# Tuning a minibinder against a DUF4352 domain

The target is a DUF4352 domain-containing protein from Bacteroidota, possibly just one domain of it.

Target sequence: MVPAAQGYVKISRDDNKNYAIQIEIKNLAESTRLHPPKAAYVVWMETTDNGTKNLGNLKSSSGFFTSGLTGTLEAVTPFKPKRVFITAEDRSNINYPGTQAVLSTKTF

Starting binder: NNEEEKKRYPLFPTPELMRQLLEYGEEEGLTIDEAVEEFKKIYKKYVEDYKDEGVSEEEILNELLQSIKEASEEGQEEYVEEIMKRLRQ

All structures and binding outcomes here are model predictions, and experiments might show something different.

The 89-residue starting design pairs a short strand, Lys7 to Tyr9, with the target's strand around Val9 and Ile11. The following loop, carrying Leu11 and Phe12, lies between target residues 7–9 and 102–105. Binder helix 1 reaches the target's His35 loop, while helix 2 runs along target residues 1–8.

## 1. Phe12Leu, Glu23Ile and Lys45Ser

Binder Phe12 makes a backbone hydrogen bond with target Ser104, Glu23 grazes target His35, and Lys45 rests against target Gln6. With these substitutions installed, the binder is predicted to be far superior, and it becomes the best design so far.

Leu12 keeps the backbone bond and adds contact with target Lys106, Ile23 settles against the His35 ring, and Ser45 hydrogen-bonds to Gln6. Binder Arg19 also bonds to the His35 backbone, and Asp49 forms a salt bridge with target Lys26. The fit seems closer at several sites, but no single substitution can take the credit.

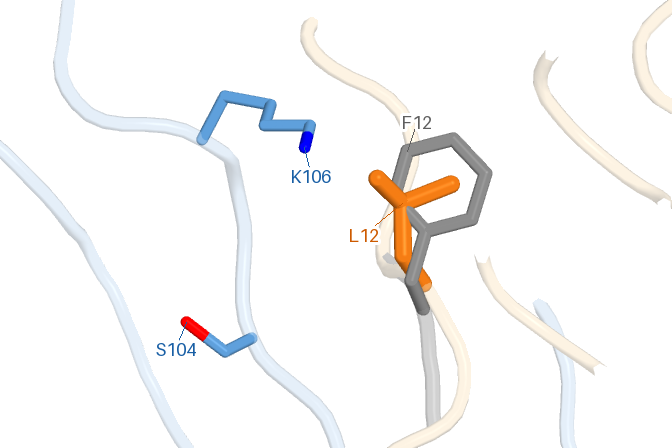
Phe12Leu beside target Ser104 and Lys106, with the old side chain gray, the new one orange and target residues blue. Only one of the repeated predictions is pictured each time, with dashes for its possible hydrogen bonds; the description keeps to bonds found in a majority of the models.

## 2. Glu16Arg, Leu17Tyr and Asp49Gln

Binder Glu16 contacts target Gln100 and Val102, Leu17 brushes target Ala5, Val102 and Leu103, and Asp49 meets target Gln6 and Lys26. Predicted affinity goes down, so design 1 stays.

Tyr17 reaches target Leu34, but Arg16 leaves Val102, and neutral Gln49 shifts to target Lys106. Giving up the Lys26 salt bridge may be part of the cost.

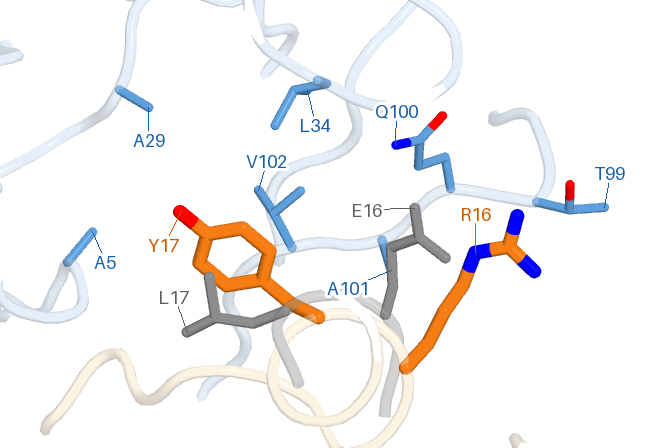
Leu17Tyr and Glu16Arg near target Ala5, Leu34, Gln100 and Val102.

## 3. Tyr9Trp and Leu17Tyr

Binder Tyr9 pairs with the target's Val9 backbone and lies against its Ile11, Thr105 and Phe108, while Leu17 makes only glancing contacts. This variant's interface is predicted to bind worse.

Trp9 extends to target Lys106, which binder Leu12 stops touching, and Tyr17 bonds to the target's Ala5 backbone. The bigger rings may disturb their neighbors. Both designs with Tyr17 fall short, though neither isolates it.

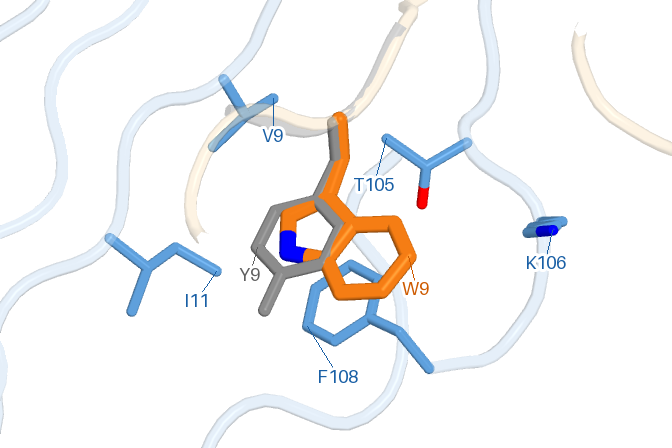
Tyr9Trp among target Val9, Ile11, Thr105, Lys106 and Phe108.

## 4. Glu38Arg and Tyr46Met

Binder Glu38 touches target Met1. Tyr46 sits against target Ala4 and Gln6 and hydrogen-bonds to the Ala5 backbone. We'd expect weaker binding from this variant than from the best design so far.

Arg38 moves to target Val2, and Met46 only skims Gln6. Methionine has neither the ring nor the hydroxyl, which probably loosens the hold of helix 2.

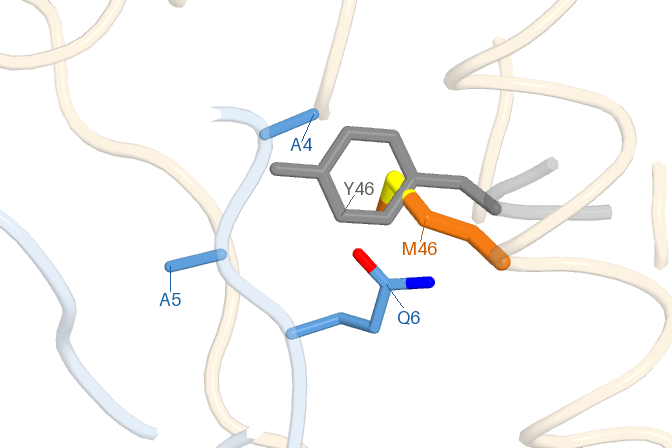
Tyr46Met beside target Ala4, Ala5 and Gln6.

## 5. Ser45Asp and Tyr50Asn

Binder Ser45 hydrogen-bonds to target Gln6, while Tyr50 contacts Gln6 and bonds to the target's Gly7 backbone. With both substitutions in place, the model predicts an inferior binder.

Asp45 touches Gln6 without the bond, and Asn50, probably too short, makes no lasting contact. Binder Glu38, Tyr46 and Asp49 lose contacts too, suggesting that the whole helix sits less snugly.

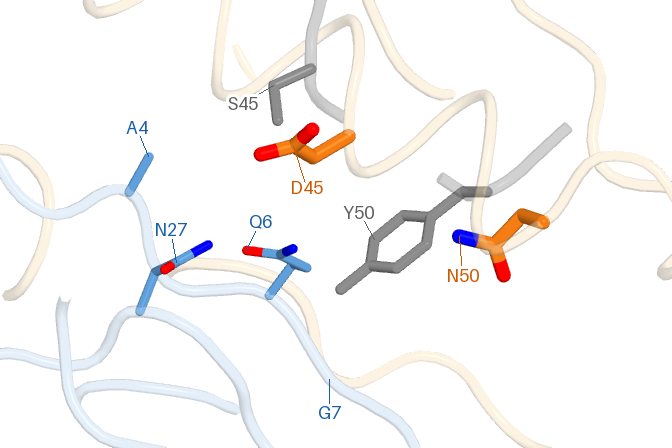
Ser45Asp and Tyr50Asn near target Gln6 and Gly7.

## 6. Leu11Asn and Ile23Met

Binder Leu11 nestles among target residues including Val9, Ile25, Ile86 and Leu103, and Ile23 leans on target His35. Computed affinity drops.

Met23 still meets His35. Asn11 hydrogen-bonds to the target's Gly7 backbone but keeps only Leu103 from that nonpolar cluster. A polar amide is likely a poor filler for this greasy pocket.

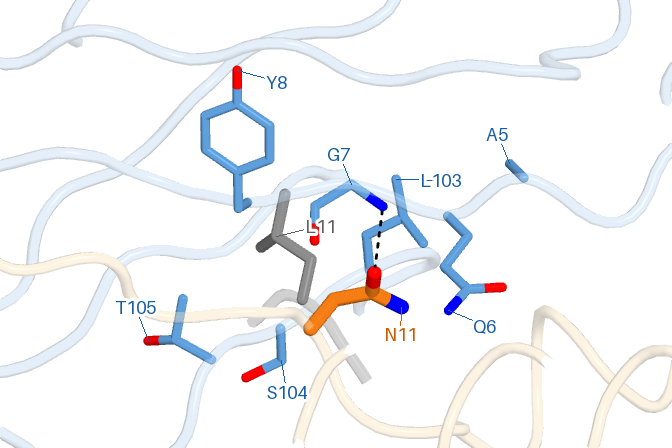
Leu11Asn near target Gly7, Tyr8, Leu103 and Thr105.

## 7. Arg8Trp and Ser45Asn

Binder Arg8 lies against target Tyr8 and Lys10, and Ser45 bonds to target Gln6. Here the modelled interface binds far worse.

Trp8 keeps the same neighbors, while Asn45 hardly reaches Gln6, and helix 2 loses contact with target Met1 and Ala4. Position 45 may prefer a small side chain, but the contacts don't explain so large a drop.

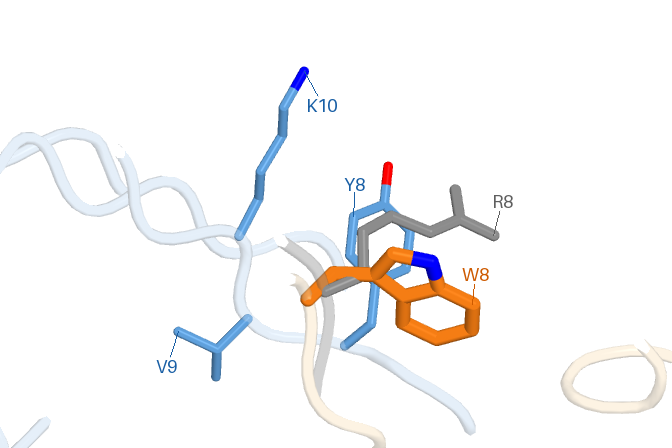
Arg8Trp beside target Tyr8, Val9 and Lys10.

## 8. Pro15Gln and Tyr50Met

Binder Pro15 has no persistent partner on the target, while Tyr50 engages target Gln6 and Gly7. We'd expect this pair to bind more weakly than design 1.

Gln15 finds no partner either, and Met50 merely brushes target Lys106. The bond to Gly7 disappears, as does binder Ser45's bond to Gln6. Together with design 5, this suggests that Tyr50 helps seat helix 2.

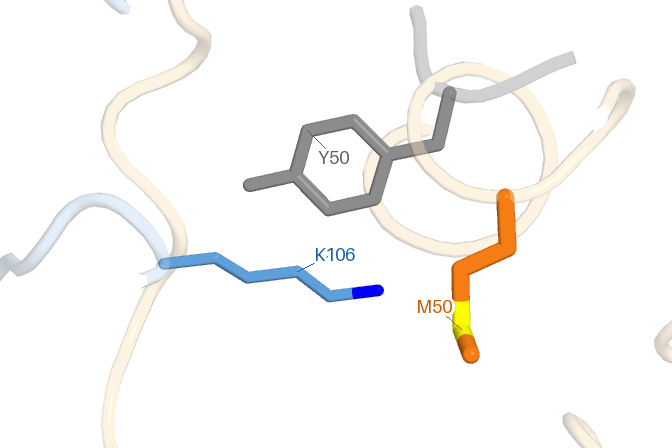
Tyr50Met near target Lys106, with the old binder laid onto the new pose.

## 9. Lys6Glu and Leu11Phe

Binder Lys6 grazes target Ile11, and Leu11 occupies the nonpolar pocket. With these installed, the binder is predicted to be superior, making it the best design so far.

Glu6 contacts target Ser12 and forms a salt bridge with target Lys10. Phe11 keeps leucine's contacts and also reaches target Ile23 and Val84. Better charge matching, a fuller pocket or both could be responsible.

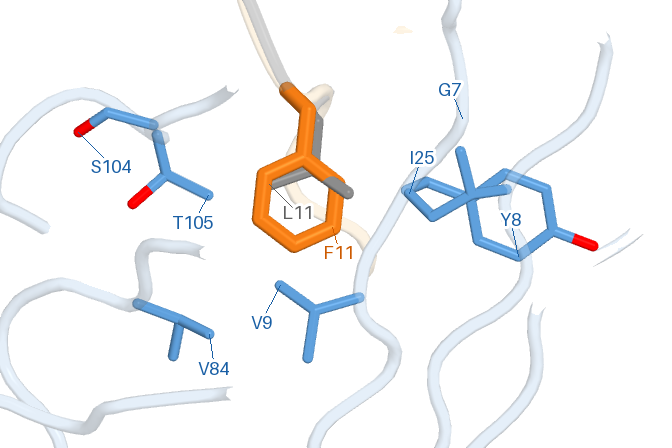
Leu11Phe among target Gly7, Val9, Ile25, Val84 and Thr105.

## 10. Glu5Asn, Glu53Ser and Val55Leu

Binder Glu5 skims target residues 11–13, while Glu53 and Val55 have no regular contact. Predicted affinity is about level, so design 9 stays.

Asn5 makes a backbone hydrogen bond with target Arg13, Ser53 touches target Tyr8, and Leu55 remains off the interface. These peripheral gains apparently add little.

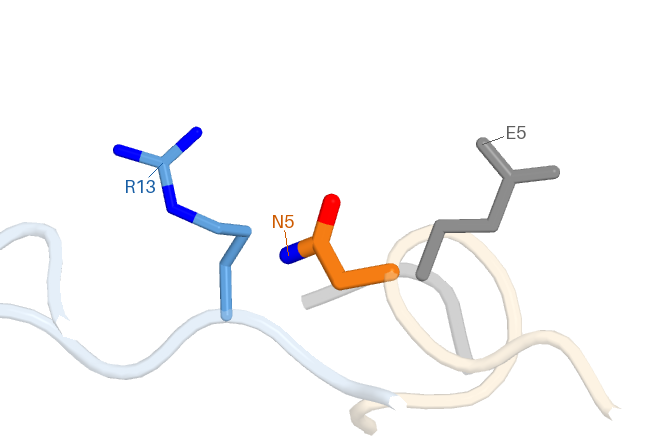
Glu5Asn beside target Arg13.

## 11. Asp49Glu and Ile68Leu

Binder Asp49 contacts target Gln6 and pairs with target Lys26. Ile68, in helix 3, is away from the interface. This variant is predicted to bind better and becomes the best design so far.

Glu49 keeps both interactions and also hydrogen-bonds to the side chain and backbone of target Tyr8. Its extra methylene plausibly supplies the reach. Leu68 makes no lasting target contact, though an effect through the binder's fold can't be excluded.

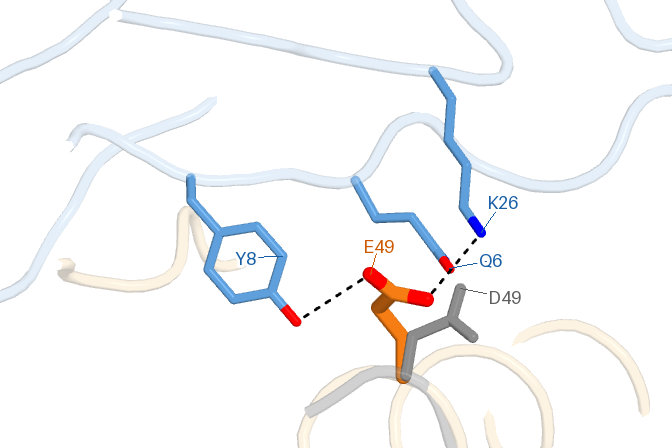
Asp49Glu with target Gln6, Tyr8 and Lys26.

## 12. Glu4Asp and Tyr24Glu

Binder Glu4 touches target Arg13, while Tyr24 rests on target His35 and bonds to the target's Arg33 backbone. We'd expect binding on par with design 11, which stays.

Asp4 lets go of the target, and Glu24 turns to target Met1. Neither original side chain seems essential.

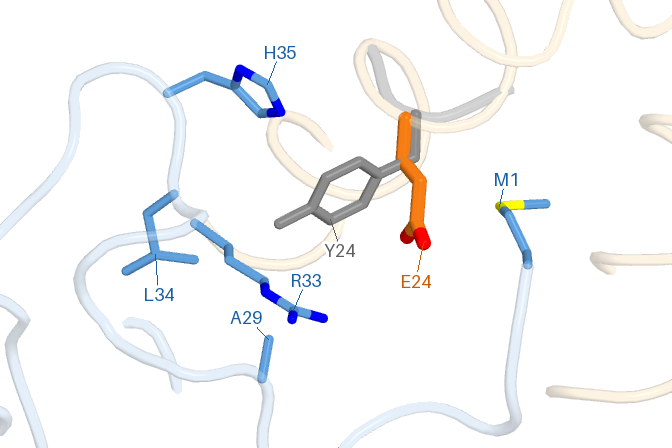
Tyr24Glu near target Met1, Arg33 and His35.

## 13. Tyr9Met and Glu16Tyr

Binder Tyr9 lies against target Val9, Ile11, Thr105 and Phe108, and Glu16 touches target Val102. With both substitutions, the prediction is a roughly equivalent binder.

Met9 keeps the strand pairing but loses Ile11, while Tyr16 spreads over target Ala88 and residues 100–102. Binder Arg19 loses its bond to target His35. The changes may be individually small, or they may cancel.

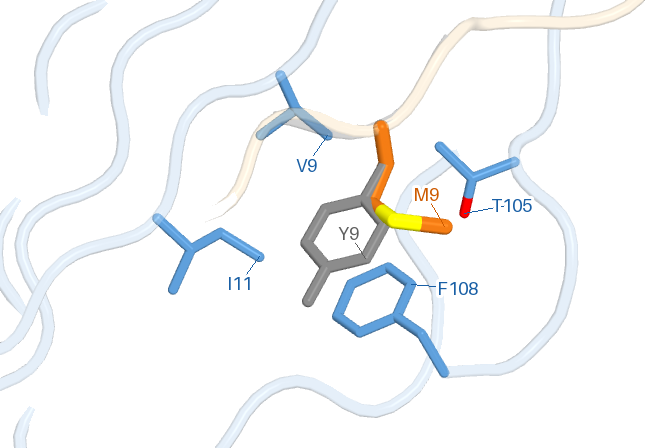
Tyr9Met beside target Val9, Ile11, Thr105 and Phe108.

## 14. Glu28Phe and Tyr46Gln

Binder Glu28 brushes target Met1, and Tyr46 covers target residues 4–6, bonding to the Ala5 backbone. Computed affinity falls sharply.

Phe28 rests against Met1, but Gln46 makes only faint contact, and binder Glu49 loses a hydrogen bond to target Tyr8. As in design 4, removing Tyr46 is the likely cause, with neither flexible replacement reproducing its fit.

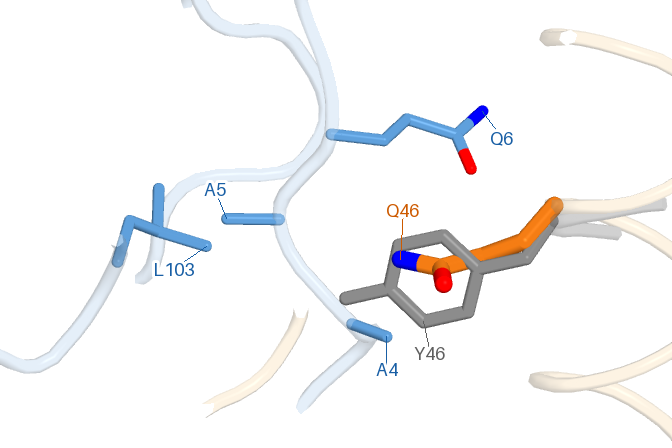
Tyr46Gln near target Ala4, Ala5 and Gln6.

## 15. Glu4Asp and Phe11Leu

Binder Glu4 touches target Arg13, and Phe11 fills the pocket as far as target Ile23 and Val84. The modelled interface binds much as before, so design 11 stays.

Asp4 again loses Arg13, and Leu11 gives up Ile23 and Val84 while keeping the rest of the pocket. Either hydrophobic residue seems adequate, which hints that Lys6Glu contributed to the gain in design 9.

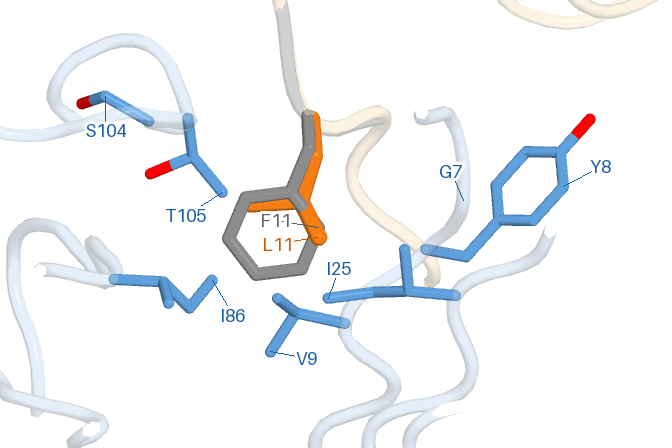
Phe11Leu among target Val9, Ile25, Ile86 and Thr105.

## 16. Glu6Asp and Glu38Asp

In the best design so far, binder Glu6 touches target Ser12, without the earlier salt bridge, and Glu38 touches target Met1. We'd expect about the same binding from this variant.

Asp6 shifts to target Lys10 and Asp38 to target Val2. Both keep their charge, and length seems to matter little here.

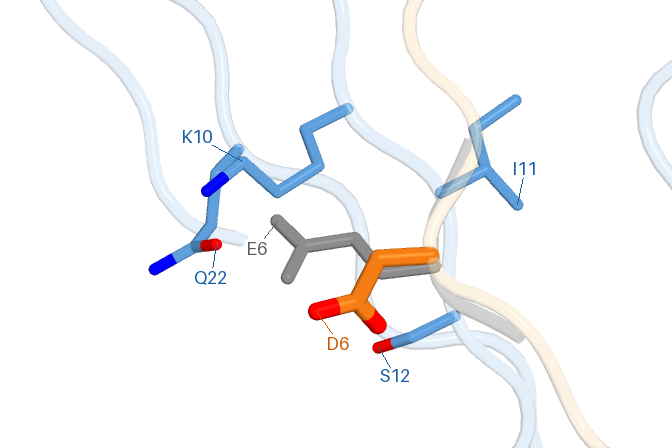
Glu6Asp near target Lys10, Ile11 and Ser12.

## 17. Tyr24Ala, Gly25Ala and Glu53Ser

Binder Tyr24 engages target Arg33 and His35, Gly25 grazes target Met1, and Glu53 touches target Tyr8. With all three replaced, the binder is predicted to be about equivalent.

Ala24 contacts Met1, while Ala25 and Ser53 keep their predecessors' neighbors. Tyr24 again looks dispensable. Binder Glu49 also loses a hydrogen bond to Tyr8, so that bond alone may not explain the gain in design 11.

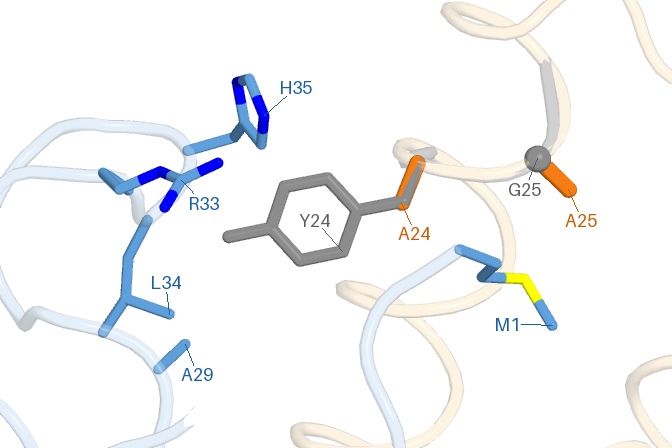
Tyr24Ala and Gly25Ala near target Met1, Arg33 and His35.

## 18. Tyr9Phe and Arg19Leu

Binder Tyr9 sits by target Ile11 and Phe108, and Arg19 hydrogen-bonds to the target's His35 backbone. Predicted affinity is far lower.

Phe9 keeps tyrosine's contacts, but Leu19 leaves the interface and binder Ile23 slips off His35. Helix 1 may be losing its grip on that loop. However, design 13 lost the Arg19 bond with no net cost, so the contacts explain this only partly.

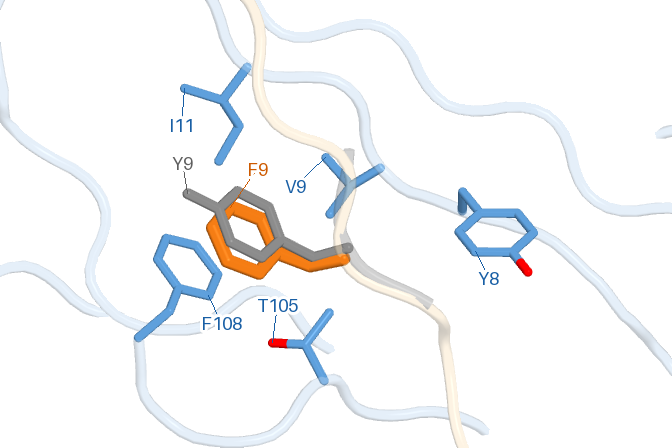
Tyr9Phe beside target Val9, Ile11, Thr105 and Phe108.

## The overall best and what this target wants

Design 11 is the overall best, with a confidently modelled interface and far better predicted binding than the start. It carries Lys6Glu, Leu11Phe, Phe12Leu, Glu23Ile, Lys45Ser, Asp49Glu and Ile68Leu.

Final binder: NNEEEEKRYPFLPTPELMRQLLIYGEEEGLTIDEAVEEFKKIYKSYVEEYKDEGVSEEEILNELLQSLKEASEEGQEEYVEEIMKRLRQ

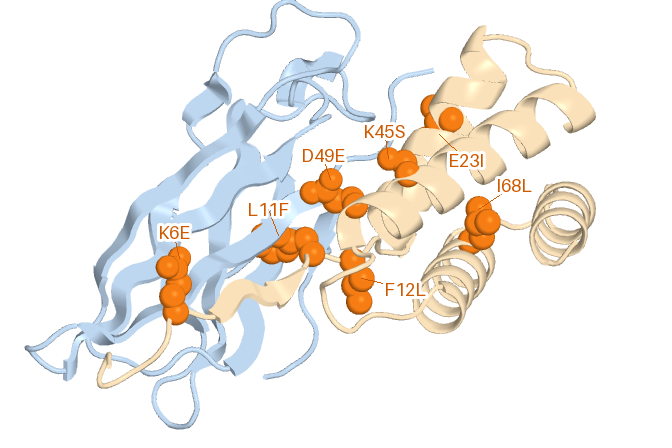
The final complex, with the target pale blue, the binder pale orange and side chains that differ from the start as orange spheres.

The predictions favor a binder that pairs with the target's Val9–Ile11 strand and puts Phe or Leu at position 11, in the pocket lined by target Val9, Ile25, Ile86 and Leu103. On helix 2, they favor tyrosines at 46 and 50 bonding to the target's Ala5 and Gly7 backbones, a small Ser45 beside target Gln6, and Glu49 reaching target Tyr8 and Lys26.

More tentatively, they favor an acidic residue at binder position 6, Leu12 near target Lys106, and Arg19 and Ile23 at target His35. Binder positions 4, 24 and 53 look forgiving.

Since the substitutions came in groups, the things to avoid are inferences too. The predictions disfavor a polar residue at binder position 11, loss of either helix 2 tyrosine, Asp or Asn at 45, neutral Gln at 49, and possibly Trp at 8 or 9 and Tyr at 17.